# Fitting a nanobody to a DUF2283 domain

An exposed β-sheet that mixes oily and charged side chains poses a chemical dilemma. Covering the oily groups is favorable, but it also strips water from the neighboring charges, which then need partners. The target here, a DUF2283 domain-containing protein, presented such a surface to a nanobody. All structures and binding effects below were predicted by a model, and experiments might show otherwise.

Target sequence: MEKDVTIWFDEEGDYLEVIFEHKKGYFKETENDAIMEKVDEQGNIIGFSVLKVSALKGKQPLSVTLKRQSA

Starting nanobody: QVQLVESGGGLVQPGGSLRLSCVASGFTKFERFRSRFGWFRQAPGKEREGLSLISYATGRTTSYSDSVKGRFTISRDNAKNTVYLQMNSLKPEDTAVYYCVALITLFGEKYEYWGQGTQVTVSS

Predicted complex (target, then binder):
Amino acid sequence: MEKDVTIWFDEEGDYLEVIFEHKKGYFKETENDAIMEKVDEQGNIIGFSVLKVSALKGKQPLSVTLKRQSA
Amino acid sequence: QVQLVESGGGLVQPGGSLRLSCVASGFTKFERFRSRFGWFRQAPGKEREGLSLISYATGRTTSYSDSVKGRFTISRDNAKNTVYLQMNSLKPEDTAVYYCVALITLFGEKYEYWGQGTQVTVSS
Repeated sequence: MEKDVTIWFDEEGDYLEVIFEHKKGYFKETENDAIMEKVDEQGNIIGFSVLKVSALKGKQPLSVTLKRQSA
Repeated sequence: QVQLVESGGGLVQPGGSLRLSCVASGFTKFERFRSRFGWFRQAPGKEREGLSLISYATGRTTSYSDSVKGRFTISRDNAKNTVYLQMNSLKPEDTAVYYCVALITLFGEKYEYWGQGTQVTVSS
């Protein structure tokens, strides 16, 4: 399977999306108020998003950690 | 549930002013941040006309419809989850039902939410 990752930044909306797979899923809040995950029916993370990207300016490099489920 | 509730409509003489308000509720944090709120109108027998949208996140607006440019102003108050439409120099042609709209795109999927509309009538 191709493993393209799409990174899309909406400058007008100050919003970042990272898409691992273009398939049906639902949105899942995380412990971080600025991050939302998209998950498939099996619970696999197929994307995530970041709010207020510009507010991260001047800090450490932008970094997002997704917790992986045990196999 | 997402709800948009308009207010401020009514009867006004030509040349007058009205200010419409739209209160949004039931949006998740991400839905609010991703939303563009704004106003559409529909006059009897005509197609719906988009007037302008304002981004929750940045406050940037779209270009106004030519029919209202210079007379109508959109604004927002995020603390009150409210969007306004200031309508000045009203004309009989502005008579329509005015709808508050929220447009949201998340992960390439588009969501539209519409209020029930408020009537604005401009007549002598």

Residues are numbered sequentially along each chain, without an antibody numbering scheme. Each step made substitutions in the parent sequence, meaning the best nanobody so far, within its binding loops (CDR1, CDR2 and CDR3). The starting nanobody could not be placed reliably on the target, so what its residues touched was unknown.

## CDR1 and CDR2

Step 1, R34D/R36G, replaced two CDR1 arginines with aspartate and glycine. For predicted binding to the target, the pair was harmful. The variant had no dependable pose either. Losing positive charge may have been costly against an acidic target, although neither substitution could be blamed individually.

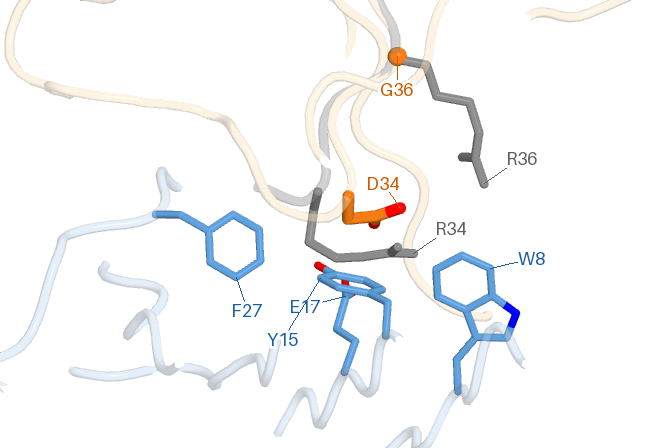
R34D/R36G, with the old binder laid onto the new pose, showing old side chains in gray, new ones in orange, and target Trp8, Tyr15, Glu17 and Phe27 in blue. These views use one predicted model apiece and draw its polar contacts as dashes; the text counts only contacts that most of the models share.

Step 2, R34L, exchanged just one of those arginines for nonpolar leucine. This was a loss for modelled binding. Contacts remained uncertain, but the single substitution suggested that the charge or hydrogen bonding of binder Arg34 mattered in its own right.

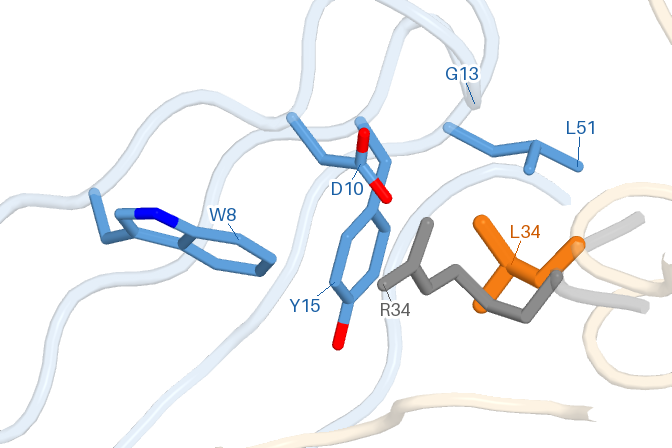
R34L with target Trp8, Asp10, Gly13, Tyr15 and Leu51.

Step 3, S55D/T58S, added an acid to CDR2 and removed a methyl group nearby. Its computed effect, judged against the parent sequence, was neutral, and such ties were not carried forward. Binder Asp55 found no lasting partner and binder Ser58 only grazed target Glu12, which probably explained the indifference.

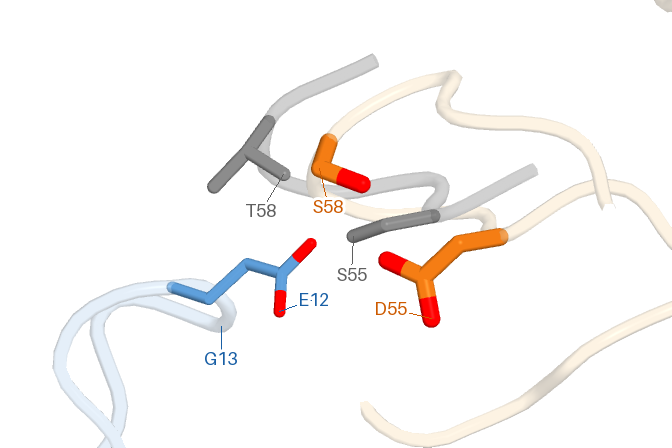
S55D/T58S with target Glu12 and Gly13.

Step 4, F33Y, added a hydroxyl to an aromatic ring in CDR1. For predicted binding, it was inconsequential. No contacts could be assigned, though the retained ring may have served equally well in either form.

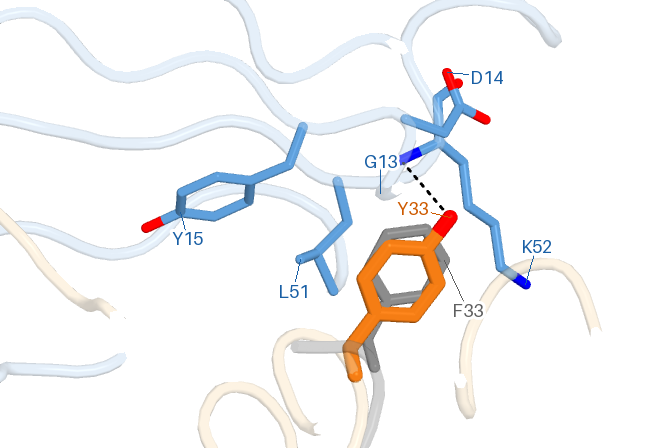
F33Y with target Asp14, Tyr15, Leu51 and Lys52.

## Across the three loops

Step 5, F30S/K110E, traded a CDR1 phenylalanine for small, polar serine and reversed a charge in CDR3. Together they amounted to a loss for expected binding. Without a trustworthy pose, the missing nonpolar surface and the added acid were both plausible causes.

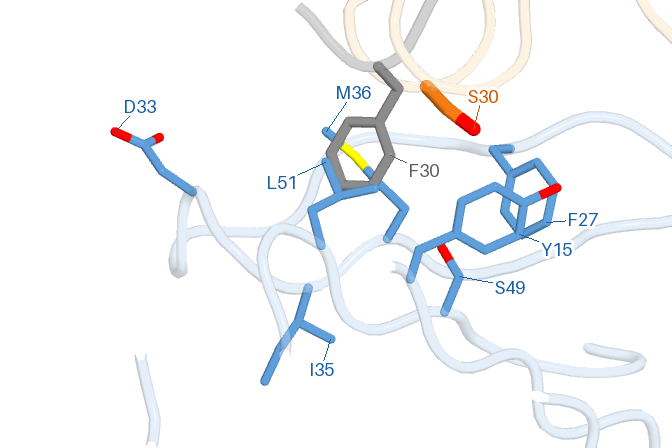
F30S with target Tyr15, Phe27, Met36 and Leu51.

Step 6, S55N, replaced a CDR2 hydroxyl with an amide. Relative to the parent sequence, modelled binding was about the same. Like aspartate before it, binder Asn55 made no persistent contact, suggesting a position outside the working interface.

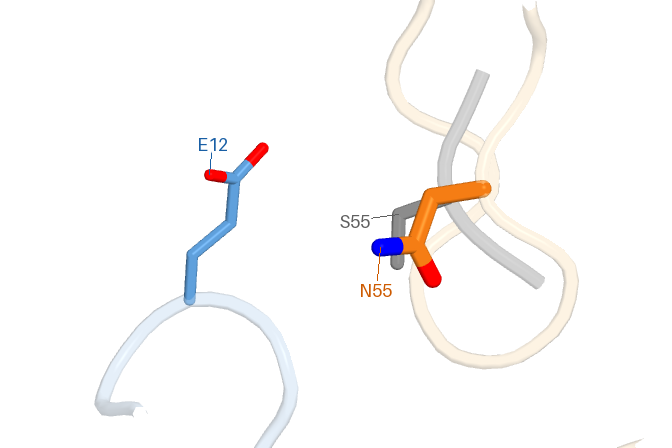
S55N with target Glu12.

Step 7, F30M/R60L, put flexible methionine in place of a CDR1 ring and leucine in place of a CDR2 arginine. The combination was predicted to harm binding. Its geometry was unresolved; another lost positive charge was a possible cause, but this step could not separate the two substitutions.

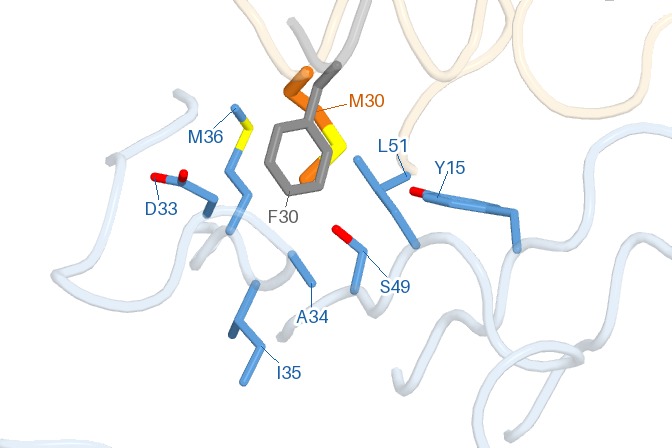
F30M with target Tyr15, Asp33, Met36 and Leu51.

Step 8, G108N, gave a CDR3 glycine a small polar side chain. It was a non-event for computed binding, and no reliable structure emerged to say why.

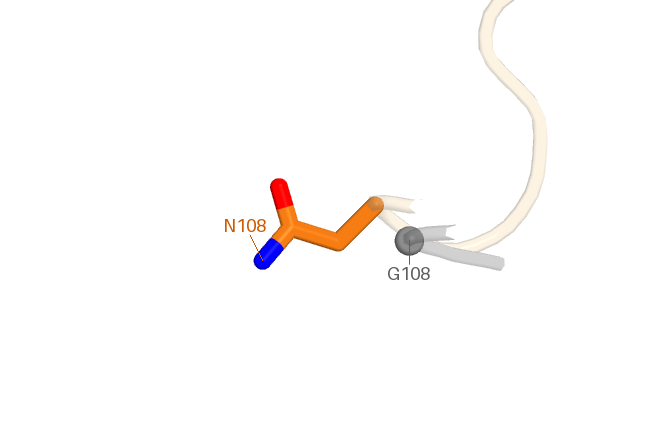
G108N, with no target residue close enough to be drawn.

Step 9, T58V, swapped the hydroxyl of a CDR2 threonine for a methyl group. Compared with the parent sequence, predicted binding was reduced. The contacts were unknown, but valine preserves threonine's shape and serine had been tolerated, so polarity seemed useful here.

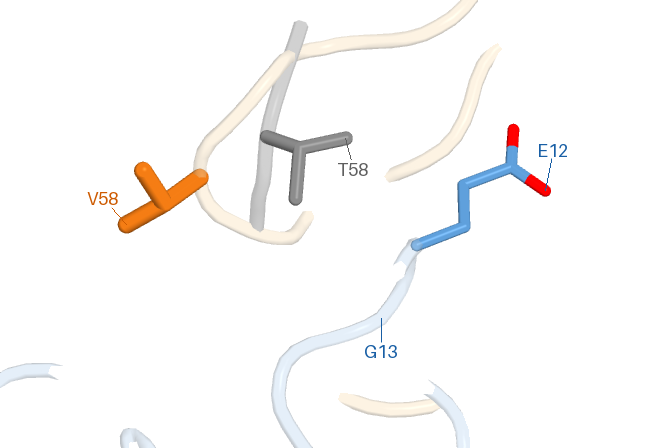
T58V with target Glu12 and Gly13.

Step 10, F30L, replaced the CDR1 phenylalanine with a branched aliphatic residue. For modelled binding, this made little difference. Binder Leu30 rested against target Tyr15 and Phe27, implying that a side chain need not be aromatic to cover those rings.

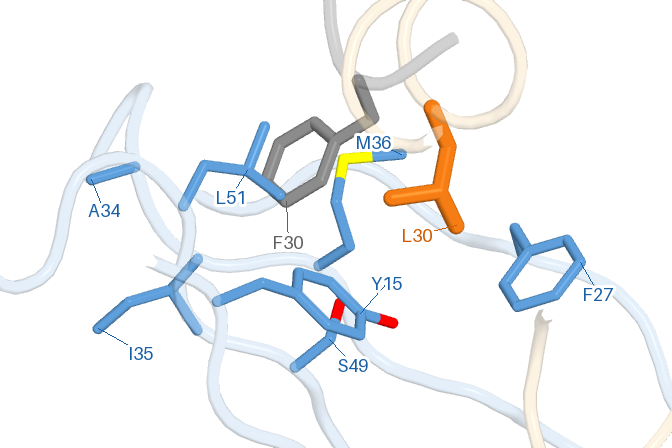
F30L with target Tyr15, Phe27, Met36 and Leu51.

Step 11, F30M/T58R, combined the CDR1 methionine with an arginine in place of the CDR2 threonine. The prediction was neither a gain nor a loss. Binder Met30 lay against target Tyr15, Phe27, Met36 and Leu51. Binder Arg58 formed salt bridges with target Glu11 and Asp14, hydrogen-bonded to the Glu11 backbone and touched target Glu12. Exposed ion pairs often barely repay the cost of displacing water, which may have applied here. The tolerance of methionine also cast suspicion on R60L in step 7.

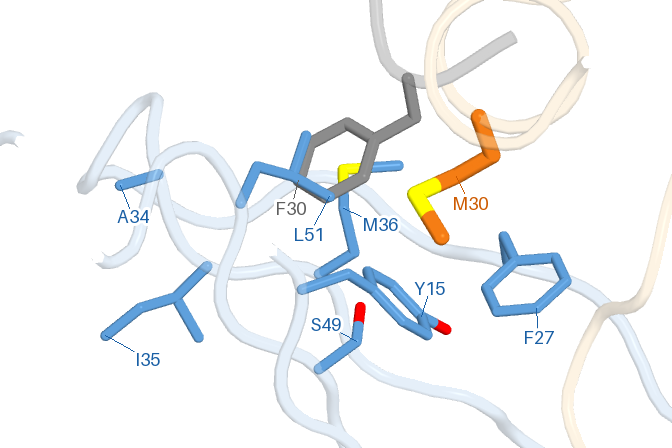
F30M with target Tyr15, Phe27, Met36 and Leu51.

## The middle of CDR3

Step 12, L106D, replaced a CDR3 leucine with an acid of similar size. For predicted binding, the substitution was harmful. The variant could not be positioned with confidence, but a carboxylate would presumably be a poor replacement if the leucine covered nonpolar surface.

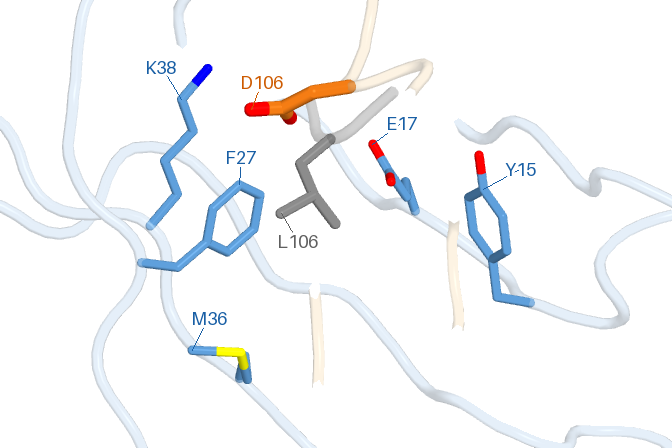
L106D with target Tyr15, Glu17, Phe27, Met36 and Lys38.

Step 13, F107L, exchanged the adjacent phenylalanine for leucine. This was a non-event for modelled binding. Binder Leu107 nestled against target Glu17, Phe27, Lys38, Phe48 and Ser49, and its backbone hydrogen-bonded to target Glu17 and Lys38. A smaller hydrophobic side chain apparently sufficed.

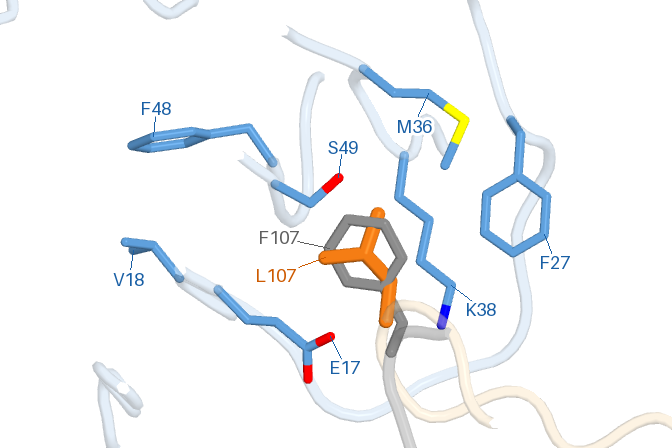
F107L with target Glu17, Phe27, Lys38, Phe48 and Ser49.

## CDR1 and CDR3

Step 14, R34V/F107R, removed an arginine from CDR1 and placed another where the CDR3 ring had been. Against the parent sequence, the computed effect was a reduction in binding. No contacts could be trusted. Losing binder Arg34 had already proved costly alone, so the contribution of F107R remained unclear.

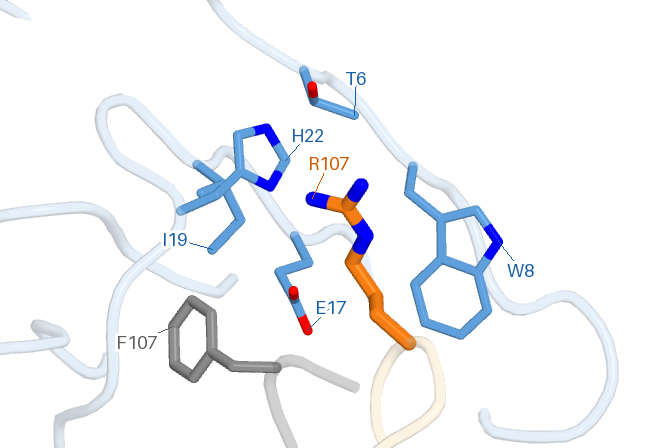
F107R, with the old binder laid onto the new pose, and target Thr6, Trp8, Glu17, Ile19 and His22.

Step 15, E31L/S35A, replaced a glutamate and a serine in CDR1 with nonpolar residues. For predicted binding, the pair was beneficial, and the variant became the parent sequence. The nanobody now had a definable pose, yet neither its Leu31 nor its Ala35 touched the target consistently, so direct contacts did not explain the gain. Removing an acid may have eased repulsion, or the loop may have favored a different shape; neither substitution was tested alone.

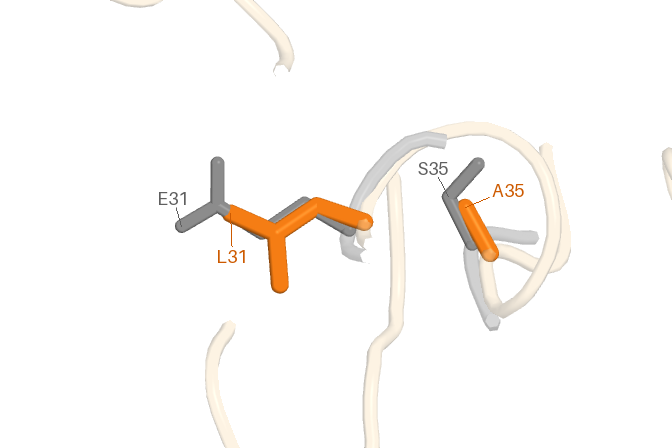
E31L/S35A, with no target residue close enough to be drawn.

Step 16, F107Q, introduced a polar amide into CDR3. In the parent sequence, binder Phe107 contacted target Glu17, Ile19, Phe27, Lys38, Gly47, Phe48 and Ser49, and its backbone hydrogen-bonded to that glutamate. The substitution was a large loss for expected binding. The variant no longer had a reliable pose. Since leucine had been tolerated on the earlier background, this position probably acted as a hydrophobic anchor.

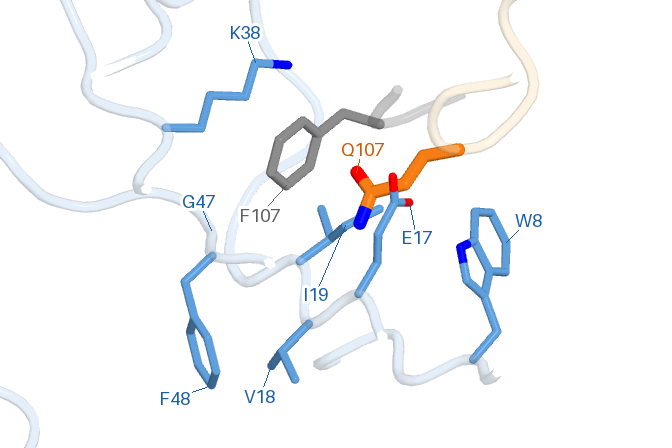
F107Q, with the variant laid onto the earlier design's pose, and target Trp8, Glu17, Ile19, Lys38 and Phe48.

Step 17, F30I, put isoleucine in place of a CDR1 ring that lay against target Tyr15, Met36 and Leu51. Judged against the parent sequence, modelled binding improved, and the substitution was carried forward. Binder Ile30 contacted target Phe27 and Met36. Nearby, binder Lys29 gained a hydrogen bond to the backbone of target Asp33 and a contact with target Met36, while binder Phe33 reached target Asp14. The β-branched side chain may have let the loop settle more closely. Leucine and methionine had brought no gain, although they were tested before E31L/S35A.

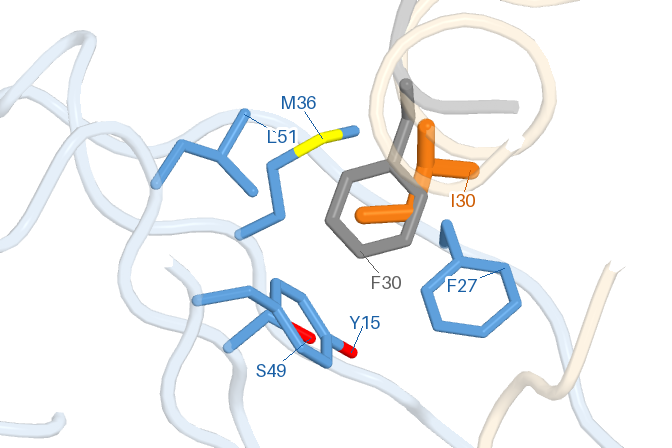
F30I, with the old binder laid onto the new pose, and target Tyr15, Phe27, Met36, Ser49 and Leu51.

Step 18, G108I, placed a bulky side chain at a CDR3 glycine that had only brushed target Glu17. For predicted binding, it was beneficial and was kept. Binder Ile108 leaned on target His22 and Lys23, plausibly supplying nonpolar contact that glycine lacked and asparagine would provide poorly. Elsewhere, binder Ile30 and Leu106 both gained contact with target Tyr15, and binder Arg34 shifted from target Trp8 to Asp10. In exchange, binder Ala57 and Thr58 lost their packing against target Gly13 and Glu12, respectively.

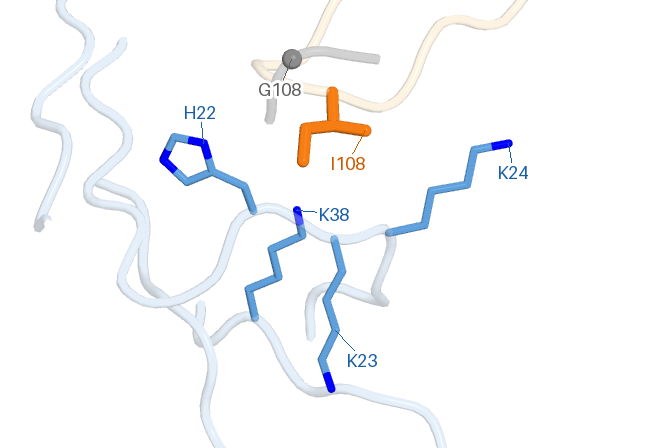
G108I with target His22, Lys23, Lys24 and Lys38.

## The assembled interface

The best design overall carried F30I/E31L/S35A/G108I. Its predicted binding was far better than that of the starting nanobody, although confidence in the modelled interface was only moderate.

Final nanobody: QVQLVESGGGLVQPGGSLRLSCVASGFTKILRFRARFGWFRQAPGKEREGLSLISYATGRTTSYSDSVKGRFTISRDNAKNTVYLQMNSLKPEDTAVYYCVALITLFIEKYEYWGQGTQVTVSS

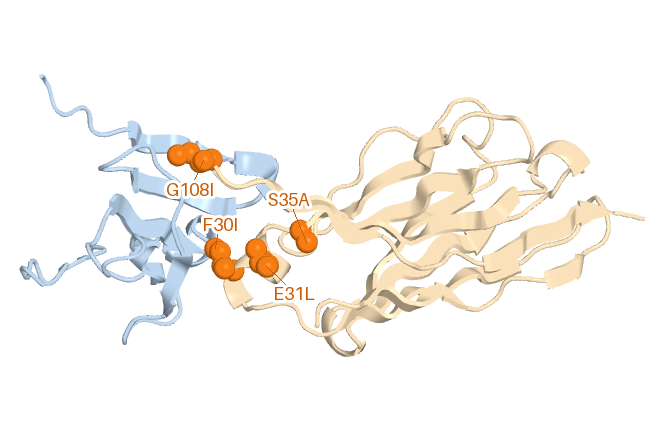
The whole final complex, with the target in pale blue, the binder in pale orange and the side chains that differ from the start as orange spheres.

The predictions favored a hydrophobic center built from CDR1 and CDR3. Isoleucine at binder position 30 and leucine at 106 covered target Tyr15 and Phe27, while an aromatic residue at 33 met target Asp14, Tyr15, Leu51 and Lys52. Binder position 107 called for a sizable hydrophobic side chain: its phenylalanine ended against target Thr6, Trp8, Ile19 and His22, with a backbone hydrogen bond to target Glu17. Isoleucine at binder position 108 extended the contact along the target's loop.

Around this center, the predictions favored polar partners. Binder Arg34 formed a salt bridge with target Asp10, and binder Glu109 formed one with target Lys38, despite lying near the like charge of target Glu17. Binder Lys29 and Thr58 hydrogen-bonded to the target's backbone, and binder Arg60 lay against target Glu12. The changes to avoid, by these predictions, were polar or charged side chains at binder positions 106 and 107, removal of the arginine at 34, and a nonpolar replacement such as valine at 58.